Redesigning a three-helix-style minibinder against a bacterial substrate-binding domain protein

The binder covers a strongly basic patch of its target, where lysines and arginines on neighbouring helices and loops surround a few polar side chains, a tyrosine and an isoleucine. The target is a substrate-binding domain-containing protein from Thiomicrorhabdus, and the sequence shown may be one domain of it. The binder is a minibinder of 74 residues. Both the structures and the verdicts on binding are computed; no affinity was measured, so whether any design truly binds is unknown.

Target sequence: MSSLFALCISAFILCSPVRADDILLLCNLNSASPITLSSQQLKRIYTMKTRVWSDGTPITVFTLQTSDPVHKLFTQKLLKTNIYQLDRIWNRLTFSGQGRPPIILDTEEEMLANLKETPGAIGYLSGEIDSSKDLHPIQIREP
Starting binder sequence: NKIYDRLDYKIAKIARKKLKELGIKISEDDLEDEVDNAIYKVSEEEEPDEENFDKIVDVAVDLVLEKVKKKAAQ

Computed backbone of the complex, before any changes:
């Protein structure tokens, strides 16, 4: 009789520390091929100058709040811009009526949920995710 | 941060004028990209402030012009 497993595993607190070089760029596309972008192509997506994927699917752009450290790292390391210039561009889009600024989310949990639910979405997370048939990493091509 | 807004505006204004004088056409979207790239590159070396503002404008304008001229020659 081996019914002595009262293995109440102690509450496992895990919050992996956020690493500066672990920004994972993700999209929700039905693509058979990996997606690779340059920093310039990514910046054109995040400044709403490129608004559709190559297959014609509209791009839905998600971001975290400007104060979020993950957003700050994303803008510096992947977009290669600063957050103030980016905010200025988004404000101009709003006032000119040329498009909508990105959708701002409060948490990485919201980011992941919205990415999974939104075909054509692009966003980012710190760390890794489990495989998802709907989410694909985007690789940044070095210049 | 208001200094980055002032940099963006002044660099774009000067670059647009100089490109017009050279007869080089550029879309506003492409100019915006090149100005943003130039500010990022210069600000990696030196955080912008009131003391270095004019220097950064001059260096960034030169970077924008160099890049745009190179593209136009291709």
């Amino acid at each position: 009789m081996s019914s002595l497993f009262a293995l109440c595993i102690s509450a496992f607190i895990l919050c992996s520390p956020v690493r500066a070089d672990d920004i994972l760029l993700l999209c929700n596309l039905n693509s058979a091929s990996p997606i690779t972008l340059s920093s310039q192509q990514l910046k054109r997506i995040y400044t709403m100058k490129t608004r559709v994927w190559s297959d014609g699917t509209p791009i839905t752009v998600f971001t975290l709040q400007t104060s979020d450290p993950v957003h700050k790292l994303f803008t510096q390391k992947l977009l290669k811009t600063n957050i103030y210039q980016l905010d200025r561009i988004w404000n101009r889009l709003t006032f000119s009526g040329q498009g909508r600024p990105p959708i701002i989310l409060d948490t990485e949990e919201e980011m992941l949920a919205n990415l999974k639910e939104t075909p054509g979405a692009i966003g980012y997370l710190s760390g890794e995710i489990d495989s998802s048939k709907d989410l694909h990493p985007i690789q940044i091509r070095e210049p | 941060n208001k200094i980055y807004d002032r940099l963006d505006y002044k660099i774009a204004k000067i670059a647009r004028k100089k490109l017009k004088e050279l007869g080089i056409k550029i879309s506003e979207d492409d100019l915006e990209d090149e100005v943003d790239n130039a500010i990022y590159k210069v600000s990696e070396e030196e955080e912008p402030d009131e003391e270095n503002f004019d220097k950064i404008v001059d260096v960034a304008v030169d970077l924008v012009l160099e890049k745009v001229k190179k593209k136009a020659a291709q």

In the starting model, two binder helices met this patch. On helix 1, Tyr4 packed against the target's Asn82 and Tyr84, and Asp8 paired with Arg88. Helix 2 brought a row of acids: Asp30, Glu32, Asp33 and Asp36 faced the target's Lys43, Arg44, Lys49 and Arg92. Further along that helix, Ile39 lay on Gln85 and Tyr40 reached Gln76, Lys80 and Thr81. Each step below was compared with the working design, the best found up to then.

1. The first step put glutamate in place of Tyr40 on helix 2 of the binder. The tyrosine side chain hydrogen-bonded to the backbone of the target's Gln76 and packed on Lys80 and Thr81. Predicted binding was weaker, and the working design stayed as it was. The new side chain could not be placed reliably. Glutamate's charge might have suited Lys80, but it probably did not make up for the lost aromatic ring.

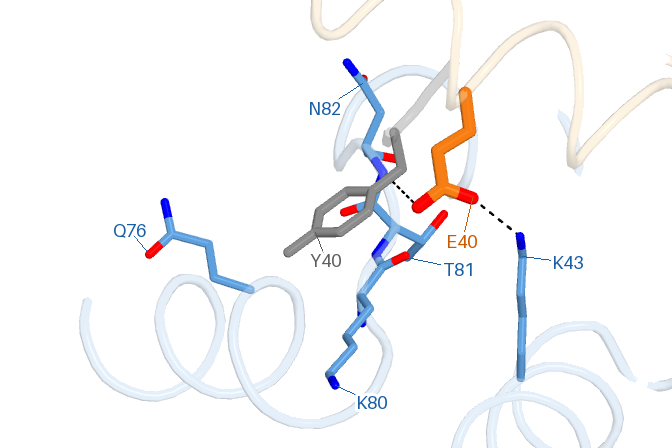
Close-up of glutamate in place of Tyr40, with the old side chain gray, the new one orange and the target's residues, including Gln76, Lys80 and Thr81, blue. These views use one predicted model apiece and draw its polar contacts as dashes; the discussion ignores those that don't recur across predictions.

2. The next mutation tested the opposite charge at the same position, arginine in place of Tyr40, against the same contacts with Gln76, Lys80 and Thr81. It was predicted to be deleterious and was not kept. No dependable position emerged for the arginine. Besides giving up the ring, it brought a positive charge towards Lys80, which probably did not help.

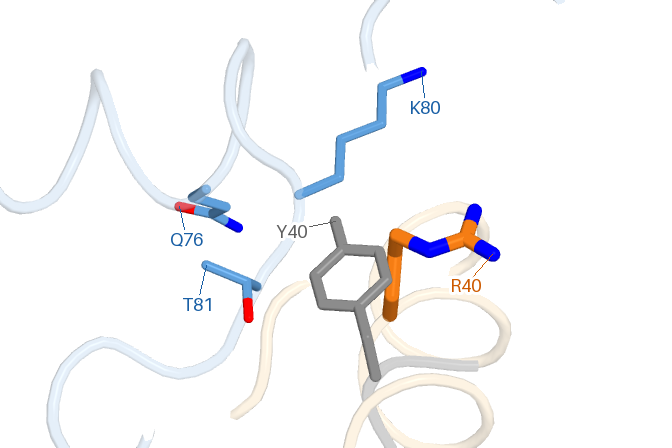
Close-up of arginine in place of Tyr40, near the target's Gln76, Lys80 and Thr81.

3. This step changed helix 1 twice, with histidine in place of Tyr4 and tryptophan in place of Asp8. Tyr4 packed on the target's Asn82 and Tyr84; Asp8 packed on Arg88 and formed a salt bridge with it. Together the mutations were predicted to weaken binding, so both were dropped. Neither new side chain settled into a trustworthy position, and the pair leaves open which change did the harm. The bulk of tryptophan may have been hard to fit beside Arg88.

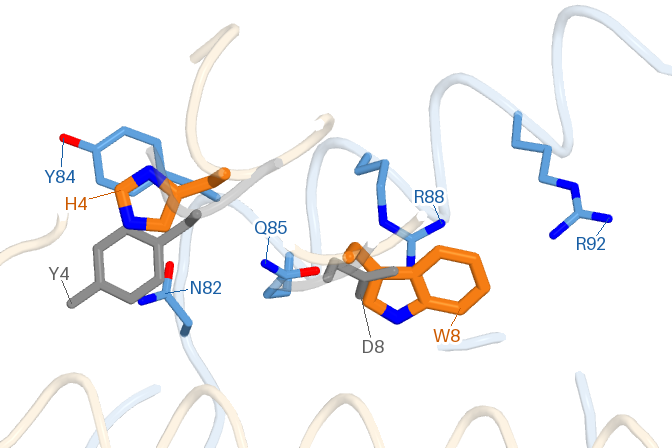
Close-up of histidine in place of Tyr4 and tryptophan in place of Asp8, with the target's Asn82, Tyr84 and Arg88 among the residues drawn.

4. Phenylalanine in place of Asp30 came next. On helix 2, Asp30 made a salt bridge with the target's Arg44. Predicted binding was weaker, and Asp30 stayed. The model was unsure where the phenylalanine would sit. A likely reason is the loss of a negative charge facing an arginine, which an uncharged ring cannot replace in kind.

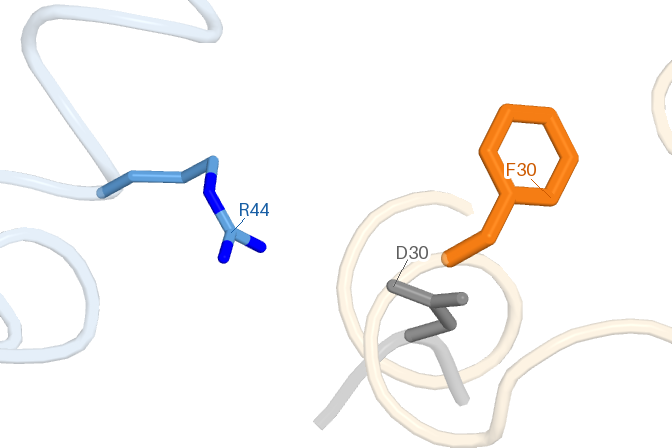
Close-up of phenylalanine in place of Asp30, facing the target's Arg44.

5. Two neighbours on helix 2 changed together: valine in place of Ile39, which packed on the target's Gln85, and glycine in place of Tyr40, with its contacts to Gln76, Lys80 and Thr81. The pair was predicted to be deleterious, and the working design was unchanged. Neither position was modelled with confidence. Both mutations remove side-chain bulk, which may have thinned the packing, but their effects cannot be separated.

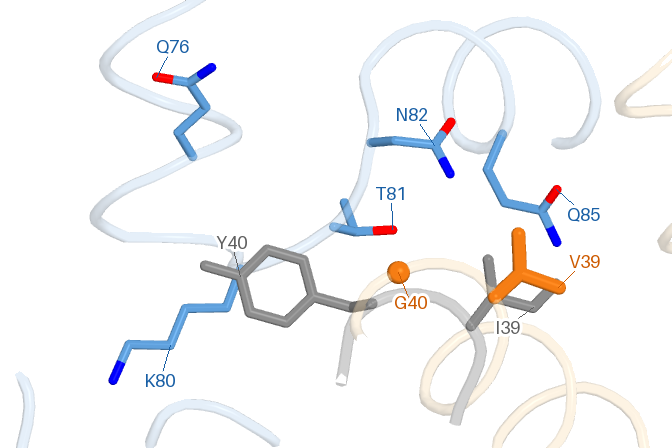
Close-up of valine in place of Ile39 and glycine in place of Tyr40, with the target's Gln76, Lys80, Thr81 and Gln85 among the residues drawn.

6. Glycine in place of Tyr40 was tried again, now with serine in place of Asp49, a loop residue with no steady contact to the target. Tyr40 still held Gln76, Lys80 and Thr81. Once more predicted binding was weaker, and neither mutation was carried forward. The new arrangement was not well defined. Losing the tyrosine's contacts is the simpler explanation, though the pair does not prove it.

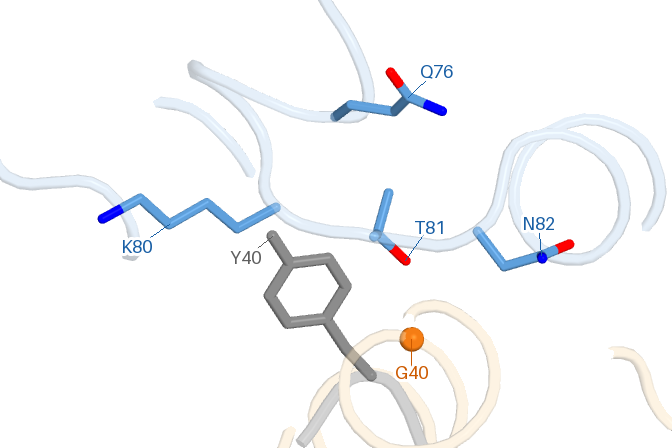
Close-up of glycine in place of Tyr40, near the target's Gln76, Lys80, Thr81 and Asn82.

7. Here glutamate replaced Asp33 and valine replaced Ile39. Asp33 formed salt bridges with the target's Arg44 and Lys49, while Ile39 packed on Gln85. The combination was predicted to be deleterious, leaving the working design in place. Neither new side chain had a dependable position. Glutamate keeps the negative charge, so charge alone does not account for the result, and the contacts do not show which mutation was responsible.

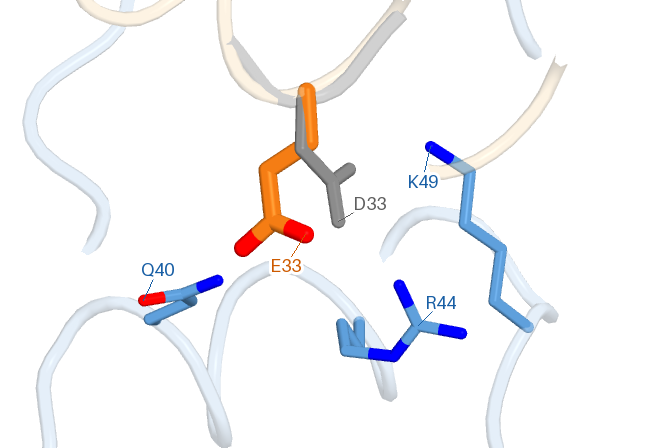
Close-up of glutamate in place of Asp33, laid onto the earlier design's pose, with the target's Gln40, Arg44 and Lys49.

8. Valine in place of Ile39 returned, joined by leucine in place of Glu44. Ile39 packed on the target's Gln85; Glu44, near the end of helix 2, had no steady contact. Predicted binding was weaker, and both original residues were retained. The model gave no clear view of either replacement. Valine's smaller side chain may cover Gln85 less well, but the leucine could equally have contributed.

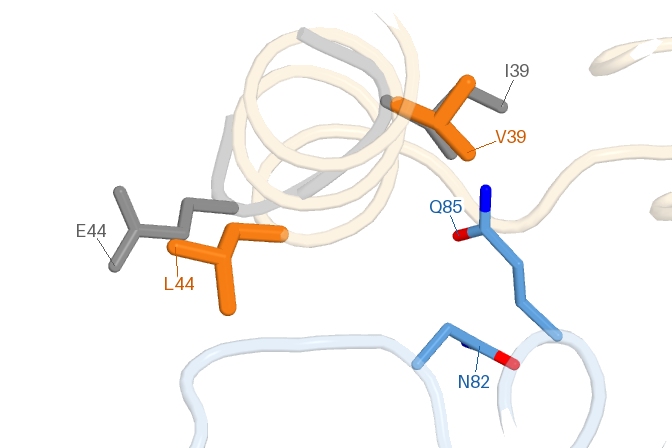
Close-up of valine in place of Ile39 and leucine in place of Glu44, with the target's Asn82 and Gln85.

9. Glutamate in place of Asp33 was next paired with glycine in place of Tyr40. The aspartate bridged to the target's Arg44 and Lys49, and the tyrosine touched Gln76, Lys80 and Thr81. The outcome was again weaker predicted binding, with nothing carried forward. Neither site could be modelled firmly. The lost tyrosine contacts may explain it, but the glutamate's share is unknown.

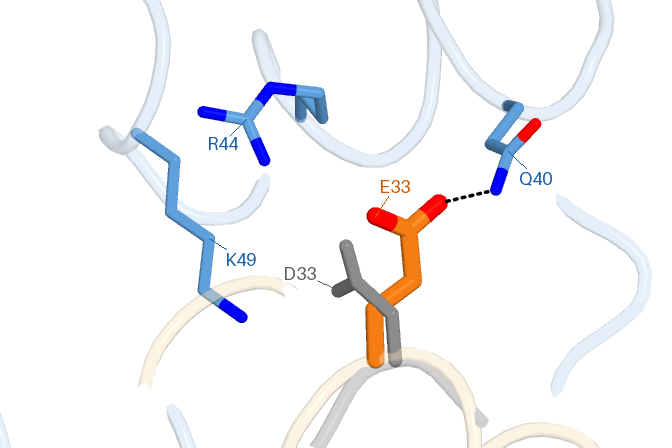
Close-up of glutamate in place of Asp33, with the target's Gln40, Arg44 and Lys49.

10. This step placed histidine at Tyr9 and asparagine at Glu32. Tyr9 only skimmed the target's Arg88, whereas Glu32 made salt bridges with Lys49 and Arg92 and packed on Ile89. The pair was predicted to be deleterious and was set aside. Where the new side chains would lie remained uncertain. Asparagine is shorter and carries no charge, so losing the pairing with two basic residues is a plausible cause, though histidine was not tested alone.

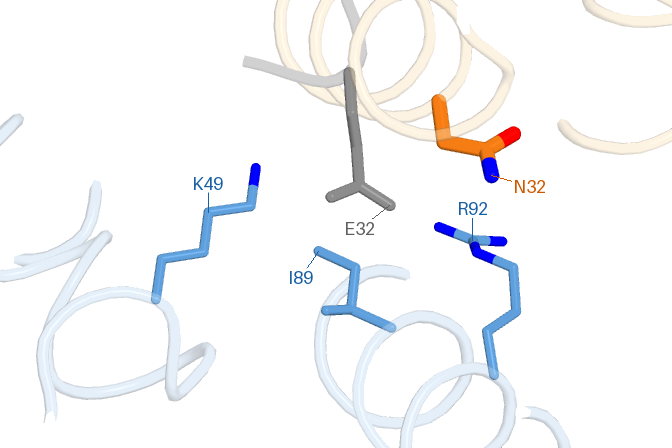
Close-up of asparagine in place of Glu32, with the target's Lys49, Ile89 and Arg92.

11. Valine in place of Ile39 was combined with phenylalanine in place of Tyr40. The isoleucine packed on the target's Gln85; the tyrosine hydrogen-bonded to the backbone of Gln76 and packed on Lys80 and Thr81. Predicted binding was weaker, so the working design did not change. No firm contacts could be assigned. Phenylalanine keeps the ring but lacks the hydroxyl, whose loss may matter; the valine is an equally open possibility.

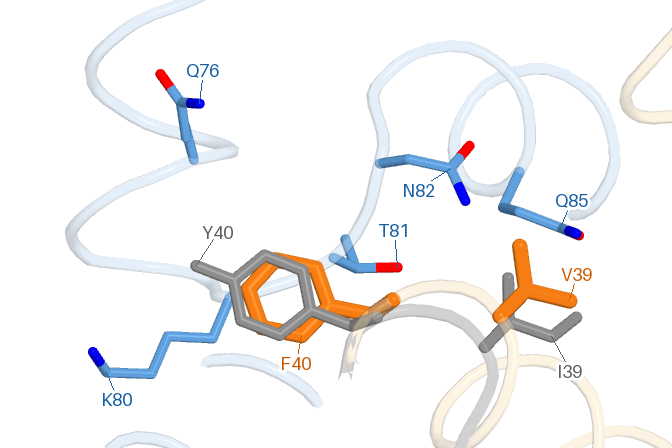
Close-up of valine in place of Ile39 and phenylalanine in place of Tyr40, with the target's Gln76, Lys80, Thr81 and Gln85 among the residues drawn.

12. Asparagine in place of Asp8 was tested with serine in place of Asp49. Asp8 packed on the target's Arg88 and formed a salt bridge with it; Asp49 had no steady contact. Predicted binding was stronger, and both mutations entered the working design. Asn8 still packed on Arg88 and gained a hydrogen bond to Gln85. Tyr4 now packed on Gln85 too, while Asp36 no longer packed on Lys43. Asparagine's polar, uncharged side chain may suit Gln85, but the contribution of Ser49, still without steady contact, was not isolated.

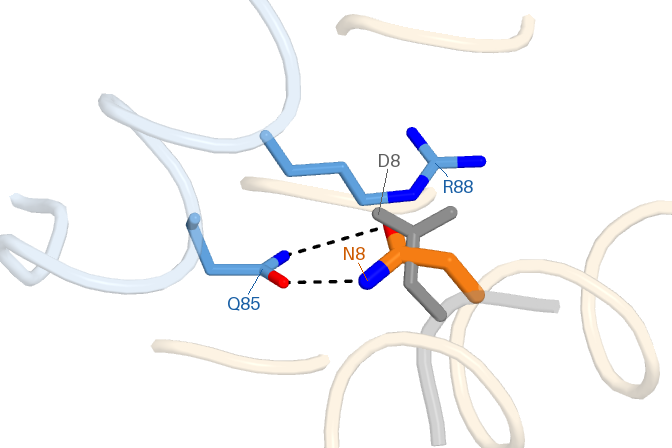
Close-up of asparagine in place of Asp8, with the target's Gln85 and Arg88.

13. Glutamine then took the place of Glu32, which still bridged to the target's Lys49 and Arg92 and packed on Ile89. Predicted binding was much weaker, and Glu32 was kept. The glutamine had no reliable position. It is close to glutamate in size but has no charge, so the negative charge itself is probably what this position needs.

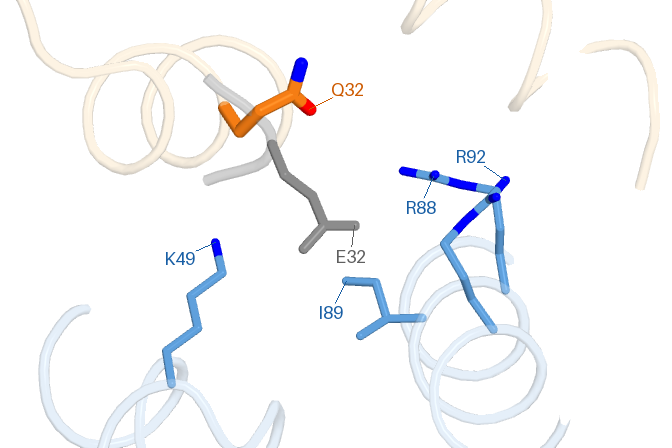
Close-up of glutamine in place of Glu32, with the target's Lys49, Ile89 and Arg92 among the residues drawn.

14. Next came glutamate in place of Asp36. The aspartate formed a salt bridge with the target's Lys43 and hydrogen bonds to Thr81 and Gln85. The mutation was predicted to be strongly deleterious and was rejected. The model did not fix the longer side chain in place. Since the charge was preserved, the added length is the likely problem.

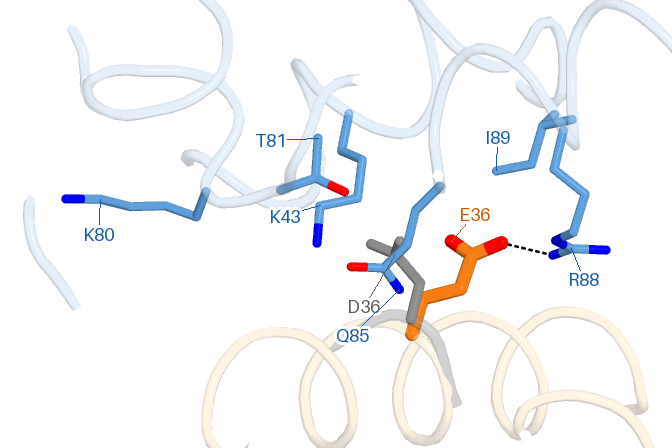
Close-up of glutamate in place of Asp36, with the target's Lys43, Thr81 and Gln85 among the residues drawn.

15. Two acids changed at once: histidine in place of Asp30, which bridged to the target's Arg44, and alanine in place of Asp36, which held Lys43, Thr81 and Gln85. Predicted binding was again much weaker, and both aspartates stayed. Neither replacement was modelled confidently. Taking negative charge away from a basic surface probably hurt, though the two losses cannot be weighed separately.

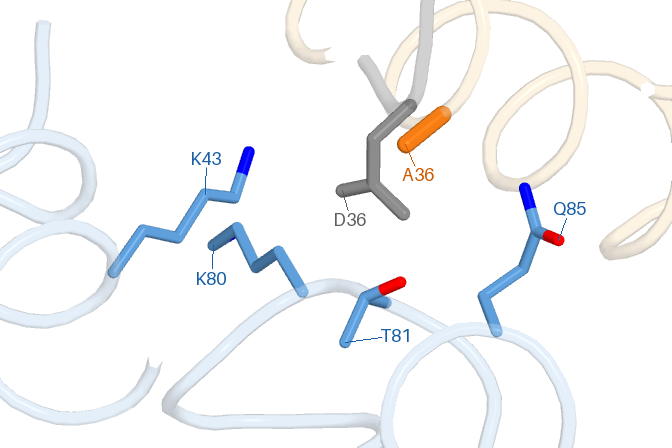
Close-up of alanine in place of Asp36, with the target's Lys43, Lys80, Thr81 and Gln85.

16. Glycine in place of Tyr40 was now paired with leucine in place of Glu44. Tyr40 still contacted the target's Gln76, Lys80 and Thr81; Glu44 had no steady contact. Predicted binding was stronger, and both mutations joined the working design. Gly40 kept only slight contact, but Leu44 packed on Gln76, Lys80, Thr81 and Asn82. Tyr4 and Glu47 gained hydrogen bonds to Asn82, and Ser43 packed on it. In exchange, Asn1 lost its packing on Tyr84 and Asp29 its contacts with Lys49. Leucine's nonpolar packing probably took over much of the tyrosine's role, although the pair was not split.

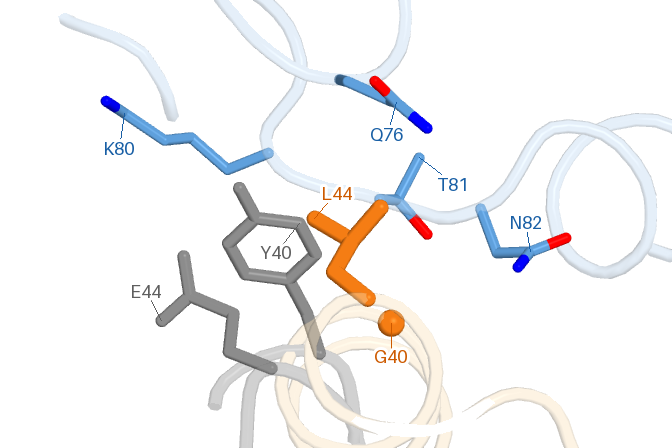
Close-up of glycine in place of Tyr40 and leucine in place of Glu44, with the target's Gln76, Lys80, Thr81 and Asn82.

17. Glutamate in place of Asp33 was then tested alone. In the current model the aspartate bridged only to the target's Lys49. The mutation was predicted to be beneficial and was carried forward. Glu33 formed a salt bridge with Arg44, hydrogen-bonded to Gln40 and packed on Lys49, while Glu47 came to pack on Tyr84. The longer acid probably reaches more of this surface without giving up its charge. The earlier pairings had different partners and a different background, so they do not contradict this.

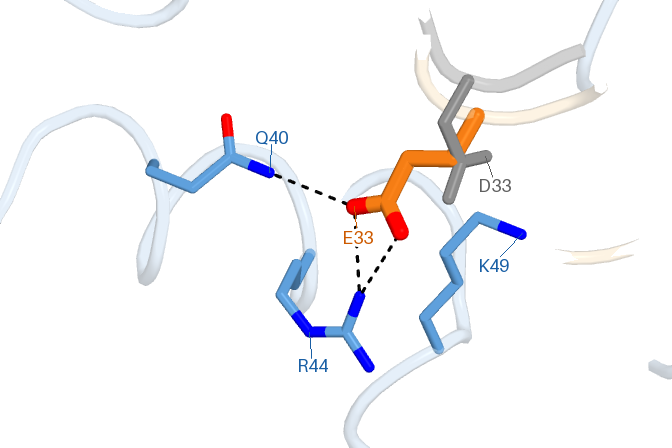
Close-up of glutamate in place of Asp33, with the target's Gln40, Arg44 and Lys49.

18. Glycine in place of Asn1 was joined by phenylalanine in place of Leu44. Asn1 had only marginal contact with the target's Tyr84; Leu44 packed on Gln76, Lys80, Thr81 and Asn82. Predicted binding was much weaker, and neither mutation was kept. No trustworthy position was found for either residue. The larger, rigid ring may not fit where leucine did, but the glycine was not ruled out as a cause.

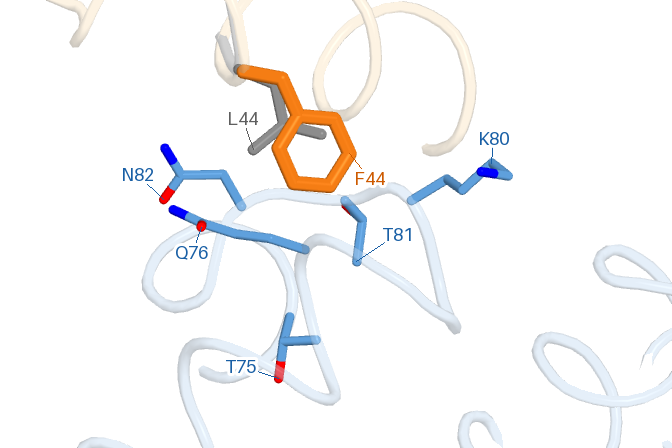
Close-up of phenylalanine in place of Leu44, laid onto the earlier design's pose, with the target's Gln76, Lys80, Thr81 and Asn82 among the residues drawn.

The best design was therefore the one from step 17, carrying Asn8, Glu33, Gly40, Leu44 and Ser49. Its predicted binding was much stronger than that of the starting design, and its interface was modelled with confidence.

Final binder sequence: NKIYDRLNYKIAKIARKKLKELGIKISEDDLEEEVDNAIGKVSLEEEPSEENFDKIVDVAVDLVLEKVKKKAAQ

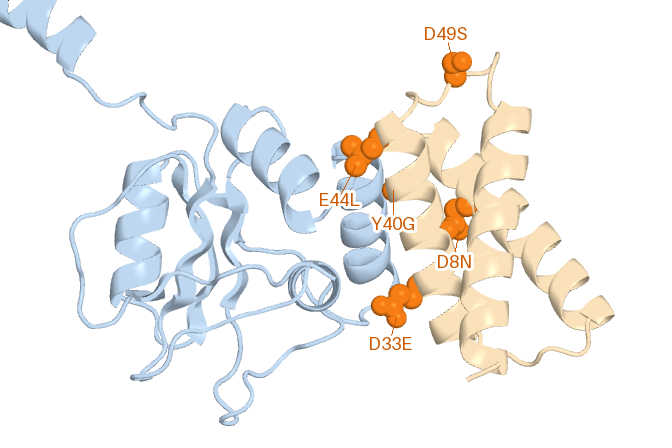
The whole final complex, with the target pale blue, the binder pale orange and the side chains that differ from the start shown as orange spheres.

What the predictions favor on this target is a helix of well-placed acids flanked by modest packing. Glu32 pairs with the target's Arg92 in the final model, and it should stay a glutamate: even uncharged glutamine was predicted to be costly. Position 36 favors aspartate, which in the final model pairs with Arg88 and Arg92 and hydrogen-bonds to Gln85; a longer acid fared much worse. At position 33 the longer glutamate was favored once the surrounding design had changed, reaching Gln40 and Arg44. Asp30 is best left acidic, since phenylalanine alone weakened predicted binding.

Around the target's Asn82, Lys80 and Thr81, a medium-sized nonpolar side chain at position 44 looks useful. Leucine there succeeded together with Gly40, so glycine at 40 should not be assumed to help by itself. Tyr4 packs on Asn82, Tyr84 and Gln85 and is worth keeping, as is Ile39 on Gln85, though their replacements were only tested in combinations. Asparagine at position 8 is a reasonable choice beside Arg88, with the caveat that it arrived with Ser49. The changes to avoid are removing negative charge at 32 or 36, lengthening the acid at 36, and, more tentatively, placing large aromatic rings at 8 or 44.